Target, a tail assembly chaperone: MTTKTNIVYIGSKPFKKDTVCGTRLVFKQLEPVPVDNDLLQRFLSYPKVWVLESELKDVIERLEAEQEAEQQKRLAAEEAKQKAIKDADLTVEISGETIDLGKYSSSQLDTFVVAHDLVIEGAKKPLPAYKLRVRDAVRALTATENGGE

Starting design, a 72-residue minibinder: SEEDLESAERAVYIALLKLIYAARILIASGGGSEKARKAYEEARRKFVNALMKYEKKRDELEKEKKKKKKNQ

The two are predicted to dock like this:
């Protein structure tokens, strides 16, 4: 007949003193500590701090899965942010100059296209999409020149 | 950002928990379990990777803080 059950502290600090039941117990990280069954439910009412030793594997696996999901969500958000920054960057380098097409009106953009003999496929509206196509055409042209040198 | 650093720090903590647990299983097996050895090696790799990501993010935030103080 057992009167104690092993529980495990799973927090991020190297150890945890008992602040719940008023014992003198100290819980080293991941080291099982036998506690009186009378006190078990009090400790386990803090499931982010203590778990049953028998549940430890499942808890660790759940924590890892949650962290991996959270990291994938953050990676996707970062990729979306970088795409938005890339799509917002309308600067180009042509003829030794740096030009911000984002500041151009539609008529200035048309003049720029003609002045540089660019061939732009597609509609000229909406203007932001047209600016992206002009930007990409300029960058493709300068990439070809650098590669041909 | 500070949130990205906290997330990286939590990843290190969870990787450490898994590493310690895998080490205990391997030791309990006397070192002879191939499954326990593979789990330990995987946990070790994940821990090192998490730590490297955390250190990189911490260094980036430190550079950003110094840059802001210098510009103010």
């Amino acid at each position: 007949m057992t009167t104690k059950t092993n529980i495990v502290y799973i927090g991020s600090k190297p150890f945890k003193k008992d602040t719940v039941c008023g014992t003198r117990l100290v819980f080293k990280q991941l080291e099982p500590v036998p506690v009186d069954n009378d006190l078990l439910q009090r400790f386990l009412s803090y499931p982010k701090v203590w778990v049953l030793e028998s549940e430890l594997k499942d808890v660790i696996e759940r924590l890892e899965a949650e962290q991996e999901a959270e990291q994938q969500k953050r990676l996707a958000a970062e990729e979306a942010k970088q795409k938005a920054i890339k799509d917002a960057d309308l600067t180009v380098e042509i003829s030794g100059e740096t030009i911000d097409l984002g500041k151009y009106s539609s008529s200035q953009l048309d003049t720029f296209v003609v002045a540089h003999d660019l061939v732009i496929e597609g509609a000229k509206k909406p203007l932001p999409a047209y600016k992206l196509r002009v930007r990409d055409a300029v960058r493709a042209l300068t990439a070809t020149e650098n590669g041909g040198e | 950002s500070e949130e990205d650093l906290e997330s990286a720090e939590r990843a290190v903590y969870i990787a450490l928990l898994k590493l310690i647990y895998a080490a205990r299983i391997l030791i309990a097996s006397g070192g002879g379990s191939e499954k326990a050895r593979k789990a330990y090696e995987e946990a070790r790799r994940k821990f090192v990777n998490a730590l490297m990501k955390y250190e990189k993010k911490r260094d980036e935030l430190e550079k950003e803080k110094k840059k802001k103080k210098k510009n103010q």

The site combines a helical stretch of the target, from Leu56 to Arg74, with loops around Ile10 and Leu30. The binder lays its first helix across both. All structures and binding effects here are computed, so read them as predictions, not measurements.

Would the K18R mutant hurt the binder's grip on the target? No, it is predicted to improve it. In the first helix, the binder's Lys18 rests against target Ile60 and Glu64, forming a salt bridge with the latter. Arg18 keeps the bridge and the Ile60 contact, while binder Lys46 loses its own bridge to Glu64. Arginine's broad charged group may pair better with that carboxylate. This becomes the working design.

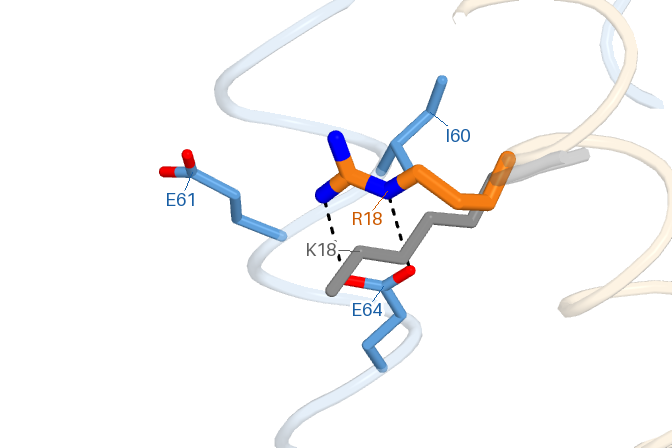
K18R beside target Ile60, Glu61 and Glu64, with the old side chain gray, the new one orange and target residues blue. In every panel, a dashed line is a polar contact in that particular model; the text counts only contacts that most of the models share.

Does A11T/L17Y/R18N make this a better binder? No, it is predicted to be far worse, with no reliable pose. The replaced residues meet target Gln67, the Gln29–Leu30 loop, and Ile60 and Glu64, respectively. Any of the three changes could be responsible.

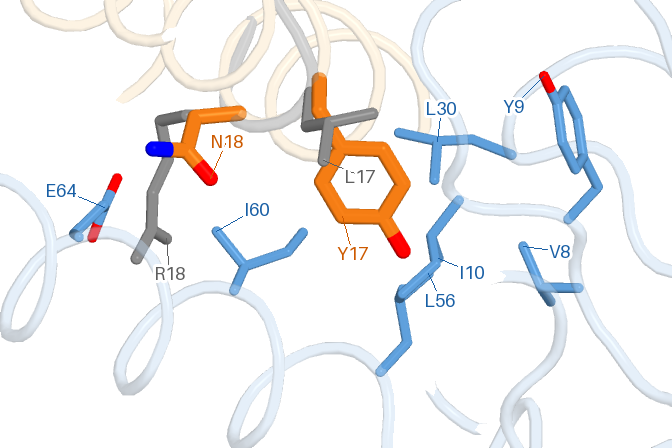
L17Y and R18N overlaid on the earlier pose, near target Ile10, Leu30, Ile60 and Glu64.

Is binding lost with R10W? Yes, predicted binding declines. Binder Arg10 only grazes target Leu63 and Gln67, and tryptophan grazes just Gln67. Binder Ser7 also loses its backbone hydrogen bond to target Gln67, and binder Arg24 leaves target Pro32, so the bulky ring may shift the helix.

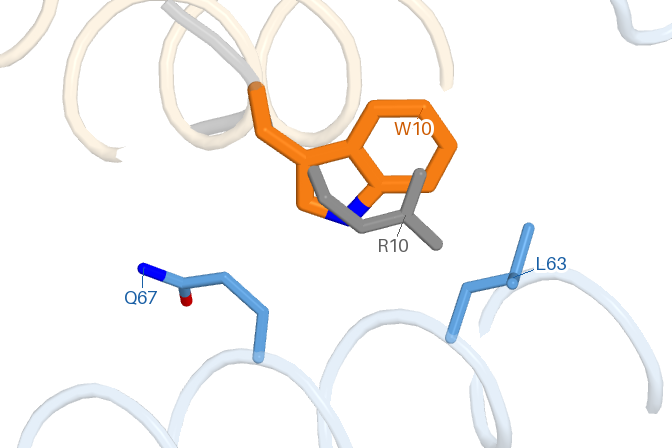
R10W beside target Leu63 and Gln67.

Does S1P/R24M hurt binding? Yes, the computed loss is large. At the binder's tip, Pro1 gives up a faint contact with target Arg74. Met24 still lies against target Pro32 but cannot form Arg24's salt bridge to target Glu53. The missing charge is a plausible cause, though it is not isolated.

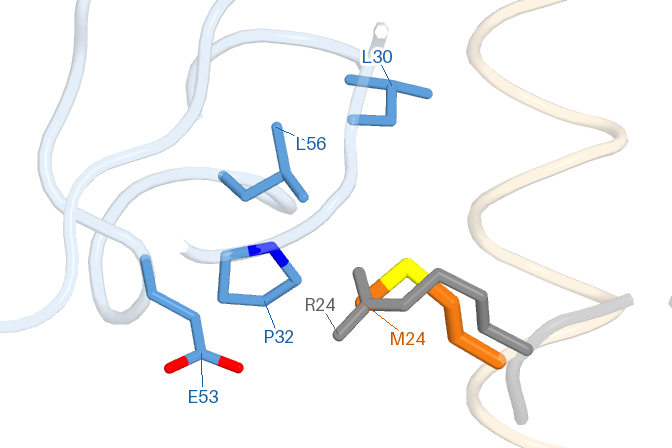
R24M among target Leu30, Pro32, Glu53 and Leu56.

What is the net effect of D4E/I14H/R24M on the working design? A large predicted loss in binding, with no dependable pose. Besides removing Arg24 again, it lengthens the acid that pairs with target Arg74 and puts a polar ring where binder Ile14 nestles against target Leu63, Glu64 and Gln67. The effects cannot be separated.

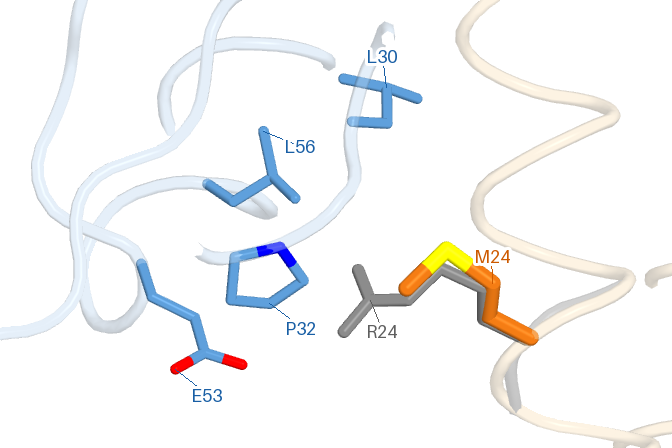
R24M overlaid on the earlier pose, near target Pro32 and Glu53.

Does Y13V/R18T affect how the binder binds? It seems to: modelled binding weakens greatly. Binder Tyr13 hydrogen-bonds to the backbone of target Ile10 and covers Ile10 through Ser12, whereas valine reaches only Ser12. Thr18 loses the salt bridge and hardly reaches target Ile60 or Glu64. Both replacements look too short, and new links from binder Ser7 and Lys46 do not compensate.

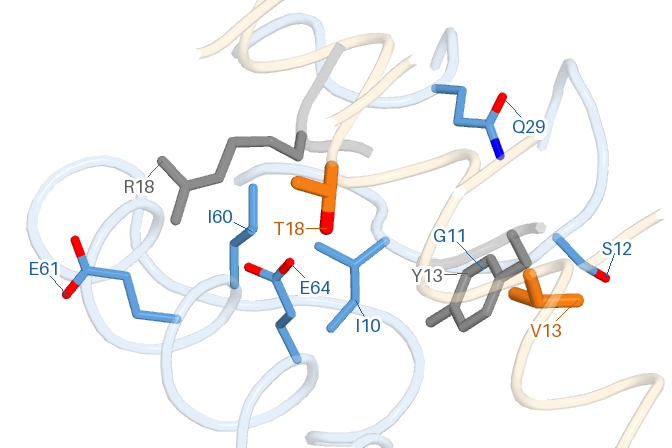
Y13V and R18T with target Ile10, Gly11, Ser12, Ile60 and Glu64.

Would E3K hurt the binder's grip? No, binding is expected to hold steady. Either side chain only brushes target Arg74, which may be why the charge reversal matters little. The working design keeps Glu3.

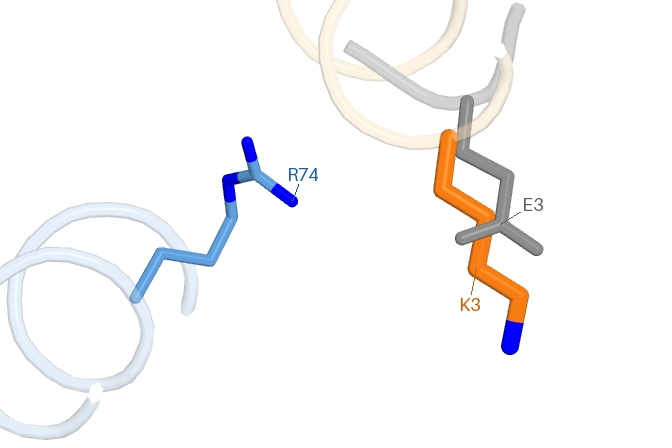
E3K beside target Arg74.

Does R18N alone make a better binder? No, the prediction is far worse, and the pose is uncertain. Short, neutral asparagine presumably cannot replace Arg18 against target Ile60 and Glu64. This change could account for the A11T/L17Y/R18N result by itself, leaving the other two unjudged.

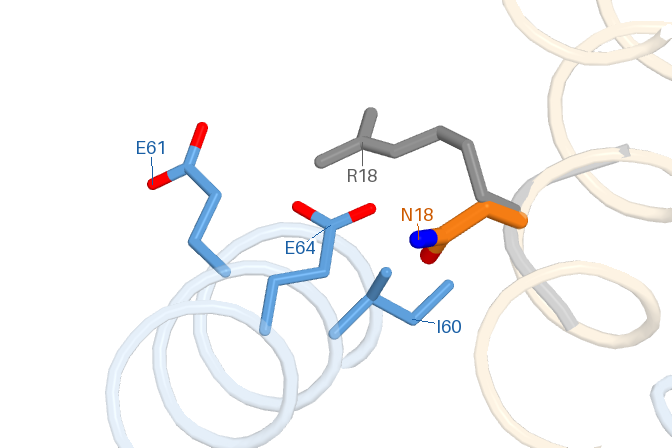
R18N overlaid on the earlier pose, near target Ile60, Glu61 and Glu64.

Is binding lost with D4L/R24E? Yes, predicted binding falls steeply. Two salt bridges disappear, from binder Asp4 to target Arg74 and from binder Arg24 to target Glu53. Leu4 scarcely meets the target, and Glu24, perhaps repelled by Glu53, has no lasting contact. Binder Ser7 also loses a hydrogen bond to target Gln71.

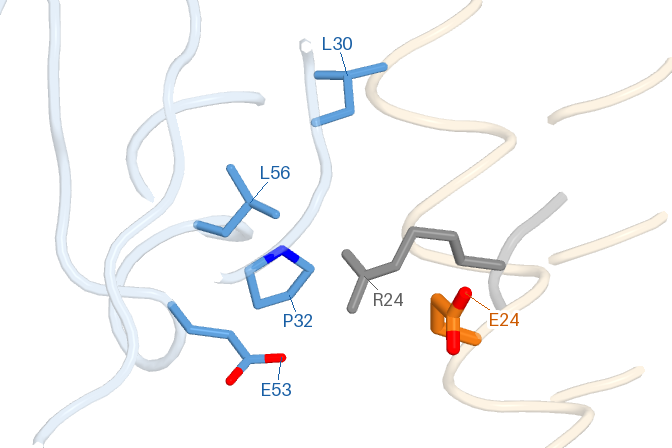
R24E among target Leu30, Pro32, Glu53 and Leu56.

Does E3S/S7F hurt binding? No, it is predicted to help. Binder Ser3 hydrogen-bonds to target Arg74, which Glu3 only brushes. Phe7 gives up serine's hydrogen bond to target Gln71, keeps the backbone bond to Gln67, and spreads across Gln67, Glu70, Gln71 and Arg74. The carbon stems of these polar residues may suit a nonpolar ring. Either change could supply the gain, and both join the working design.

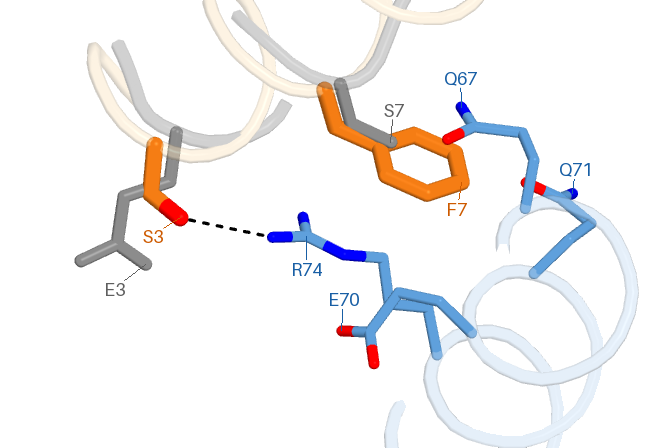
S7F and E3S with target Gln67, Glu70, Gln71 and Arg74.

What is the net effect of S29A/V48G/K68R? No net effect on predicted binding. Binder position 29 in the first helix and positions 48 and 68 in the second make no sustained target contact before or after. The changes are not kept.

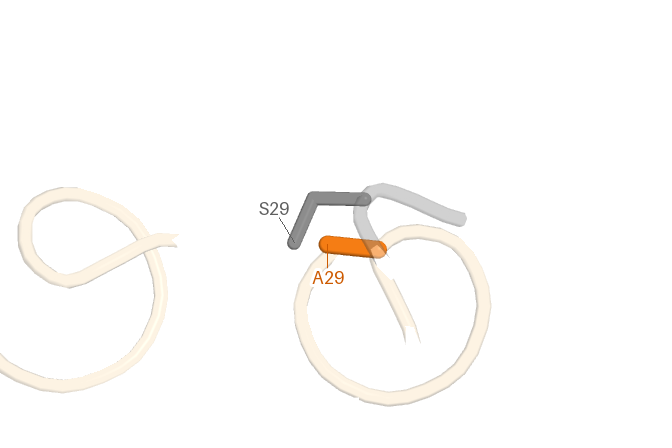
S29A, with no target residue close enough to draw.

Does Y13E/L17I/R18H affect binding? It seems to: predicted binding weakens sharply, and no trustworthy pose emerges. The binder loses its ring at the target's Ile10 loop, reshapes its contact with target Leu30, and offers target Glu64 a shorter, mostly neutral histidine. Each change's share is unknown.

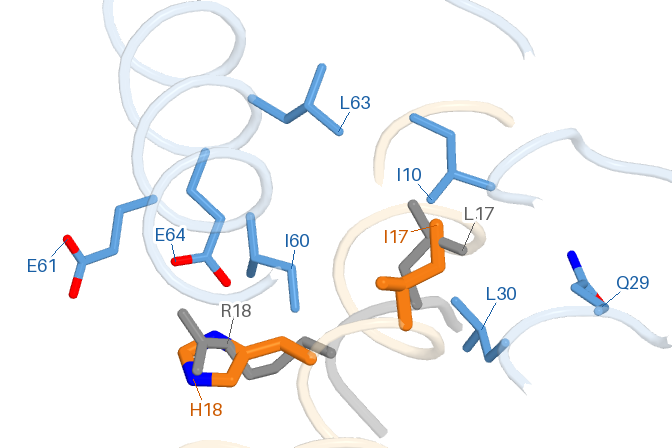
L17I and R18H overlaid on the earlier pose, near target Gln29, Leu30, Ile60 and Glu64.

Would A11G/L16Q/I25Q hurt the binder's grip? No, the computed grip improves. Binder Gly11 skims target Gln67 as alanine does. Gln16 adds a faint contact with target Ser12 to the existing one with Gln29, and binder position 25 stays off the interface. These contacts do not explain the gain. All three changes enter the working design.

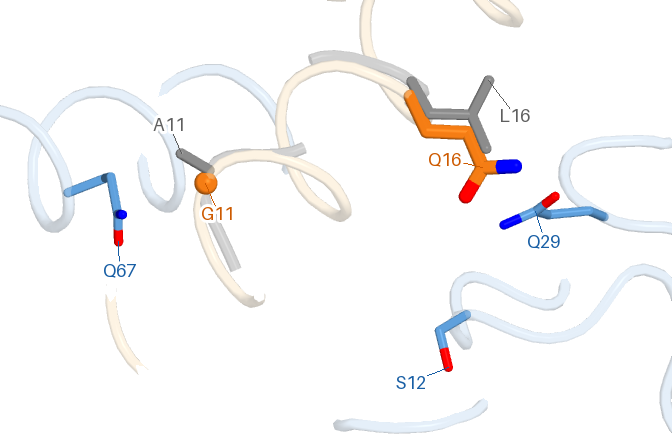
L16Q and A11G with target Ser12, Gln29 and Gln67.

Does R10E/R24E make a better binder? No, it is predicted to be worse. Binder Arg24 now hydrogen-bonds to the backbone of target Leu30, while Glu24 merely grazes Gln29 and Leu30. Binder position 10 touches lightly either way. A carboxylate cannot donate that hydrogen bond, which may explain the decline.

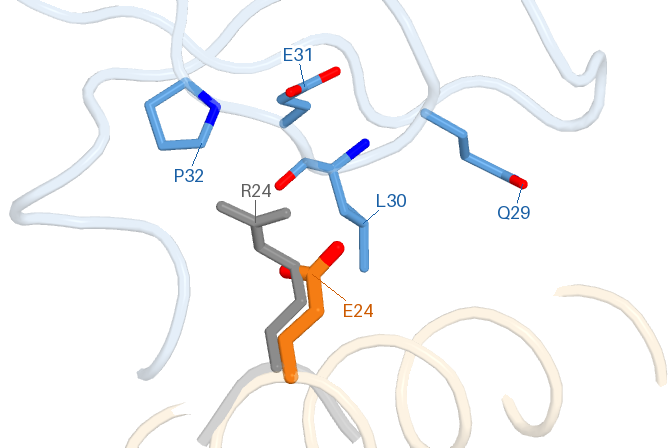
R24E beside target Gln29, Leu30, Glu31 and Pro32.

Is binding lost with R10E/R18K/Y21F? Yes, modelled binding declines. Binder Glu10 remains peripheral, and Phe21 keeps tyrosine's contacts with target Leu56, Lys57 and Ile60. Lys18 restores the starting arrangement, sharing target Glu64 with binder Lys46, while binder Ile20 slips off target Gln29. Undoing K18R is a reasonable suspect, but Y21F is not cleared.

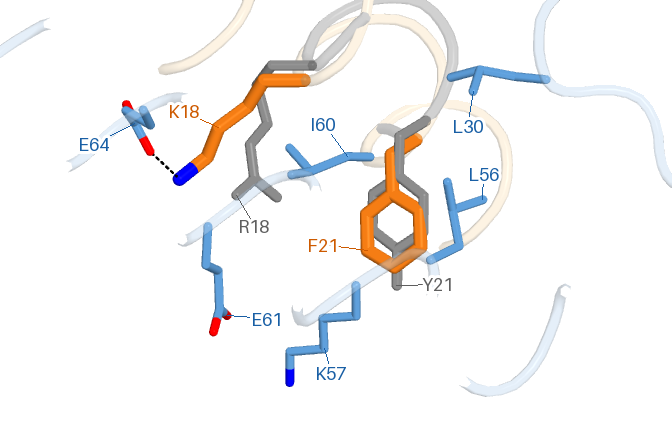
Y21F and R18K with target Leu56, Lys57, Ile60 and Glu64.

Does R10E alone hurt binding? No, predicted binding is essentially unchanged. Only glancing contacts with target Leu63 and Glu66 are lost, and the one with Gln67 remains. This points to the accompanying changes as the cause of the previous two declines. The working design keeps Arg10.

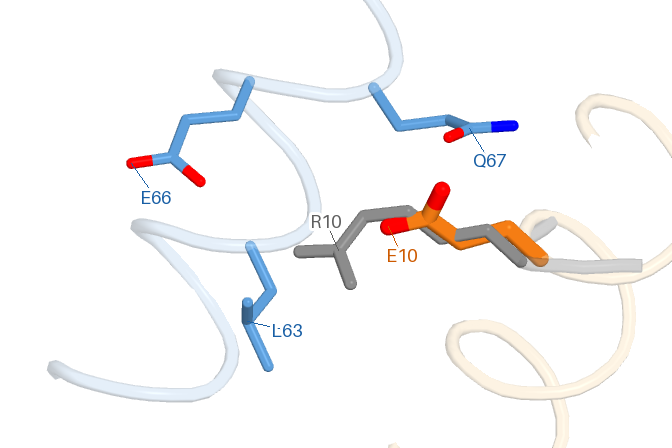
R10E beside target Leu63, Glu66 and Gln67.

What is the net effect of F7L? None on predicted binding. Binder Leu7 covers the same target residues as phenylalanine, suggesting that an aromatic ring is unnecessary. Binder Ser3 gains a backbone hydrogen bond to target Arg74, and binder Arg10 a salt bridge to target Glu66, without overall benefit. Phe7 stays.

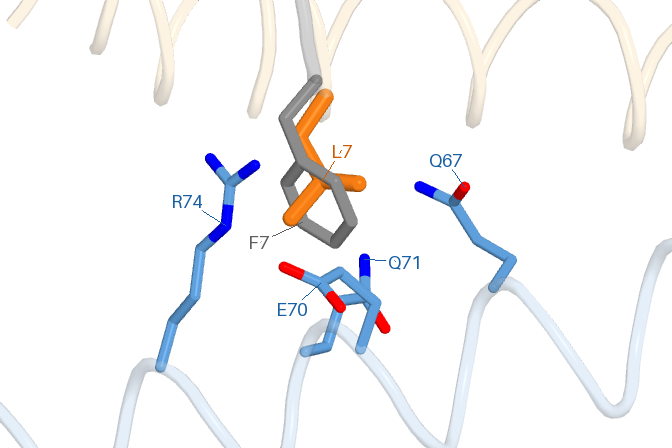
F7L with target Gln67, Glu70, Gln71 and Arg74.

The best design carries E3S/S7F/A11G/L16Q/K18R/I25Q. Its modelled interface is confident, and it is predicted to bind far better than the starting design.

Final sequence: SESDLEFAERGVYIAQLRLIYAARQLIASGGGSEKARKAYEEARRKFVNALMKYEKKRDELEKEKKKKKKNQ

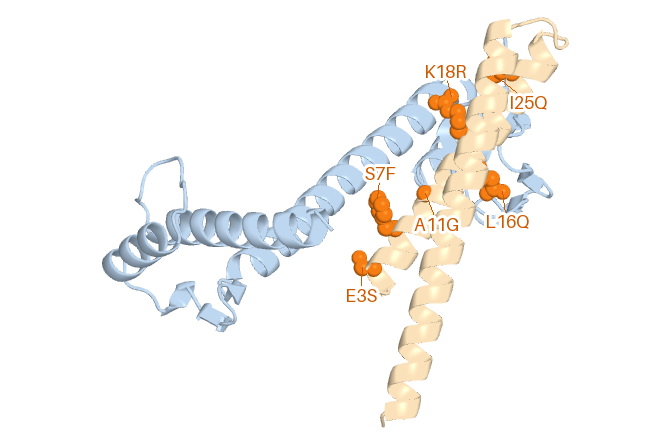
The final complex, with the target pale blue, the binder pale orange and the changed side chains as orange spheres.

The predictions favor one helix spanning the target's helix and loops. At one end, binder Ser3 and Asp4 offer a hydrogen bond and a negative charge to target Arg74, while phenylalanine or leucine at position 7 covers the surface from Gln67 to Arg74. In the middle, binder Tyr13 meets the target's Ile10 loop, and Arg18, the best residue tried at that position, reaches target Ile60 and Glu64. Nonpolar packing comes from binder Ile14 and Tyr21 on the target helix and from Leu17 and Ile20 on target Gln29 and Leu30, though none is tested alone. At the far end, binder Arg24 supplies a long, positive hydrogen-bond donor to the target's Leu30 backbone.

The predictions disfavor short, neutral residues at binder position 18 and tryptophan at 10. With less certainty, because the evidence comes from combined changes, they also disfavor replacing Tyr13 or removing the positive charge at 24.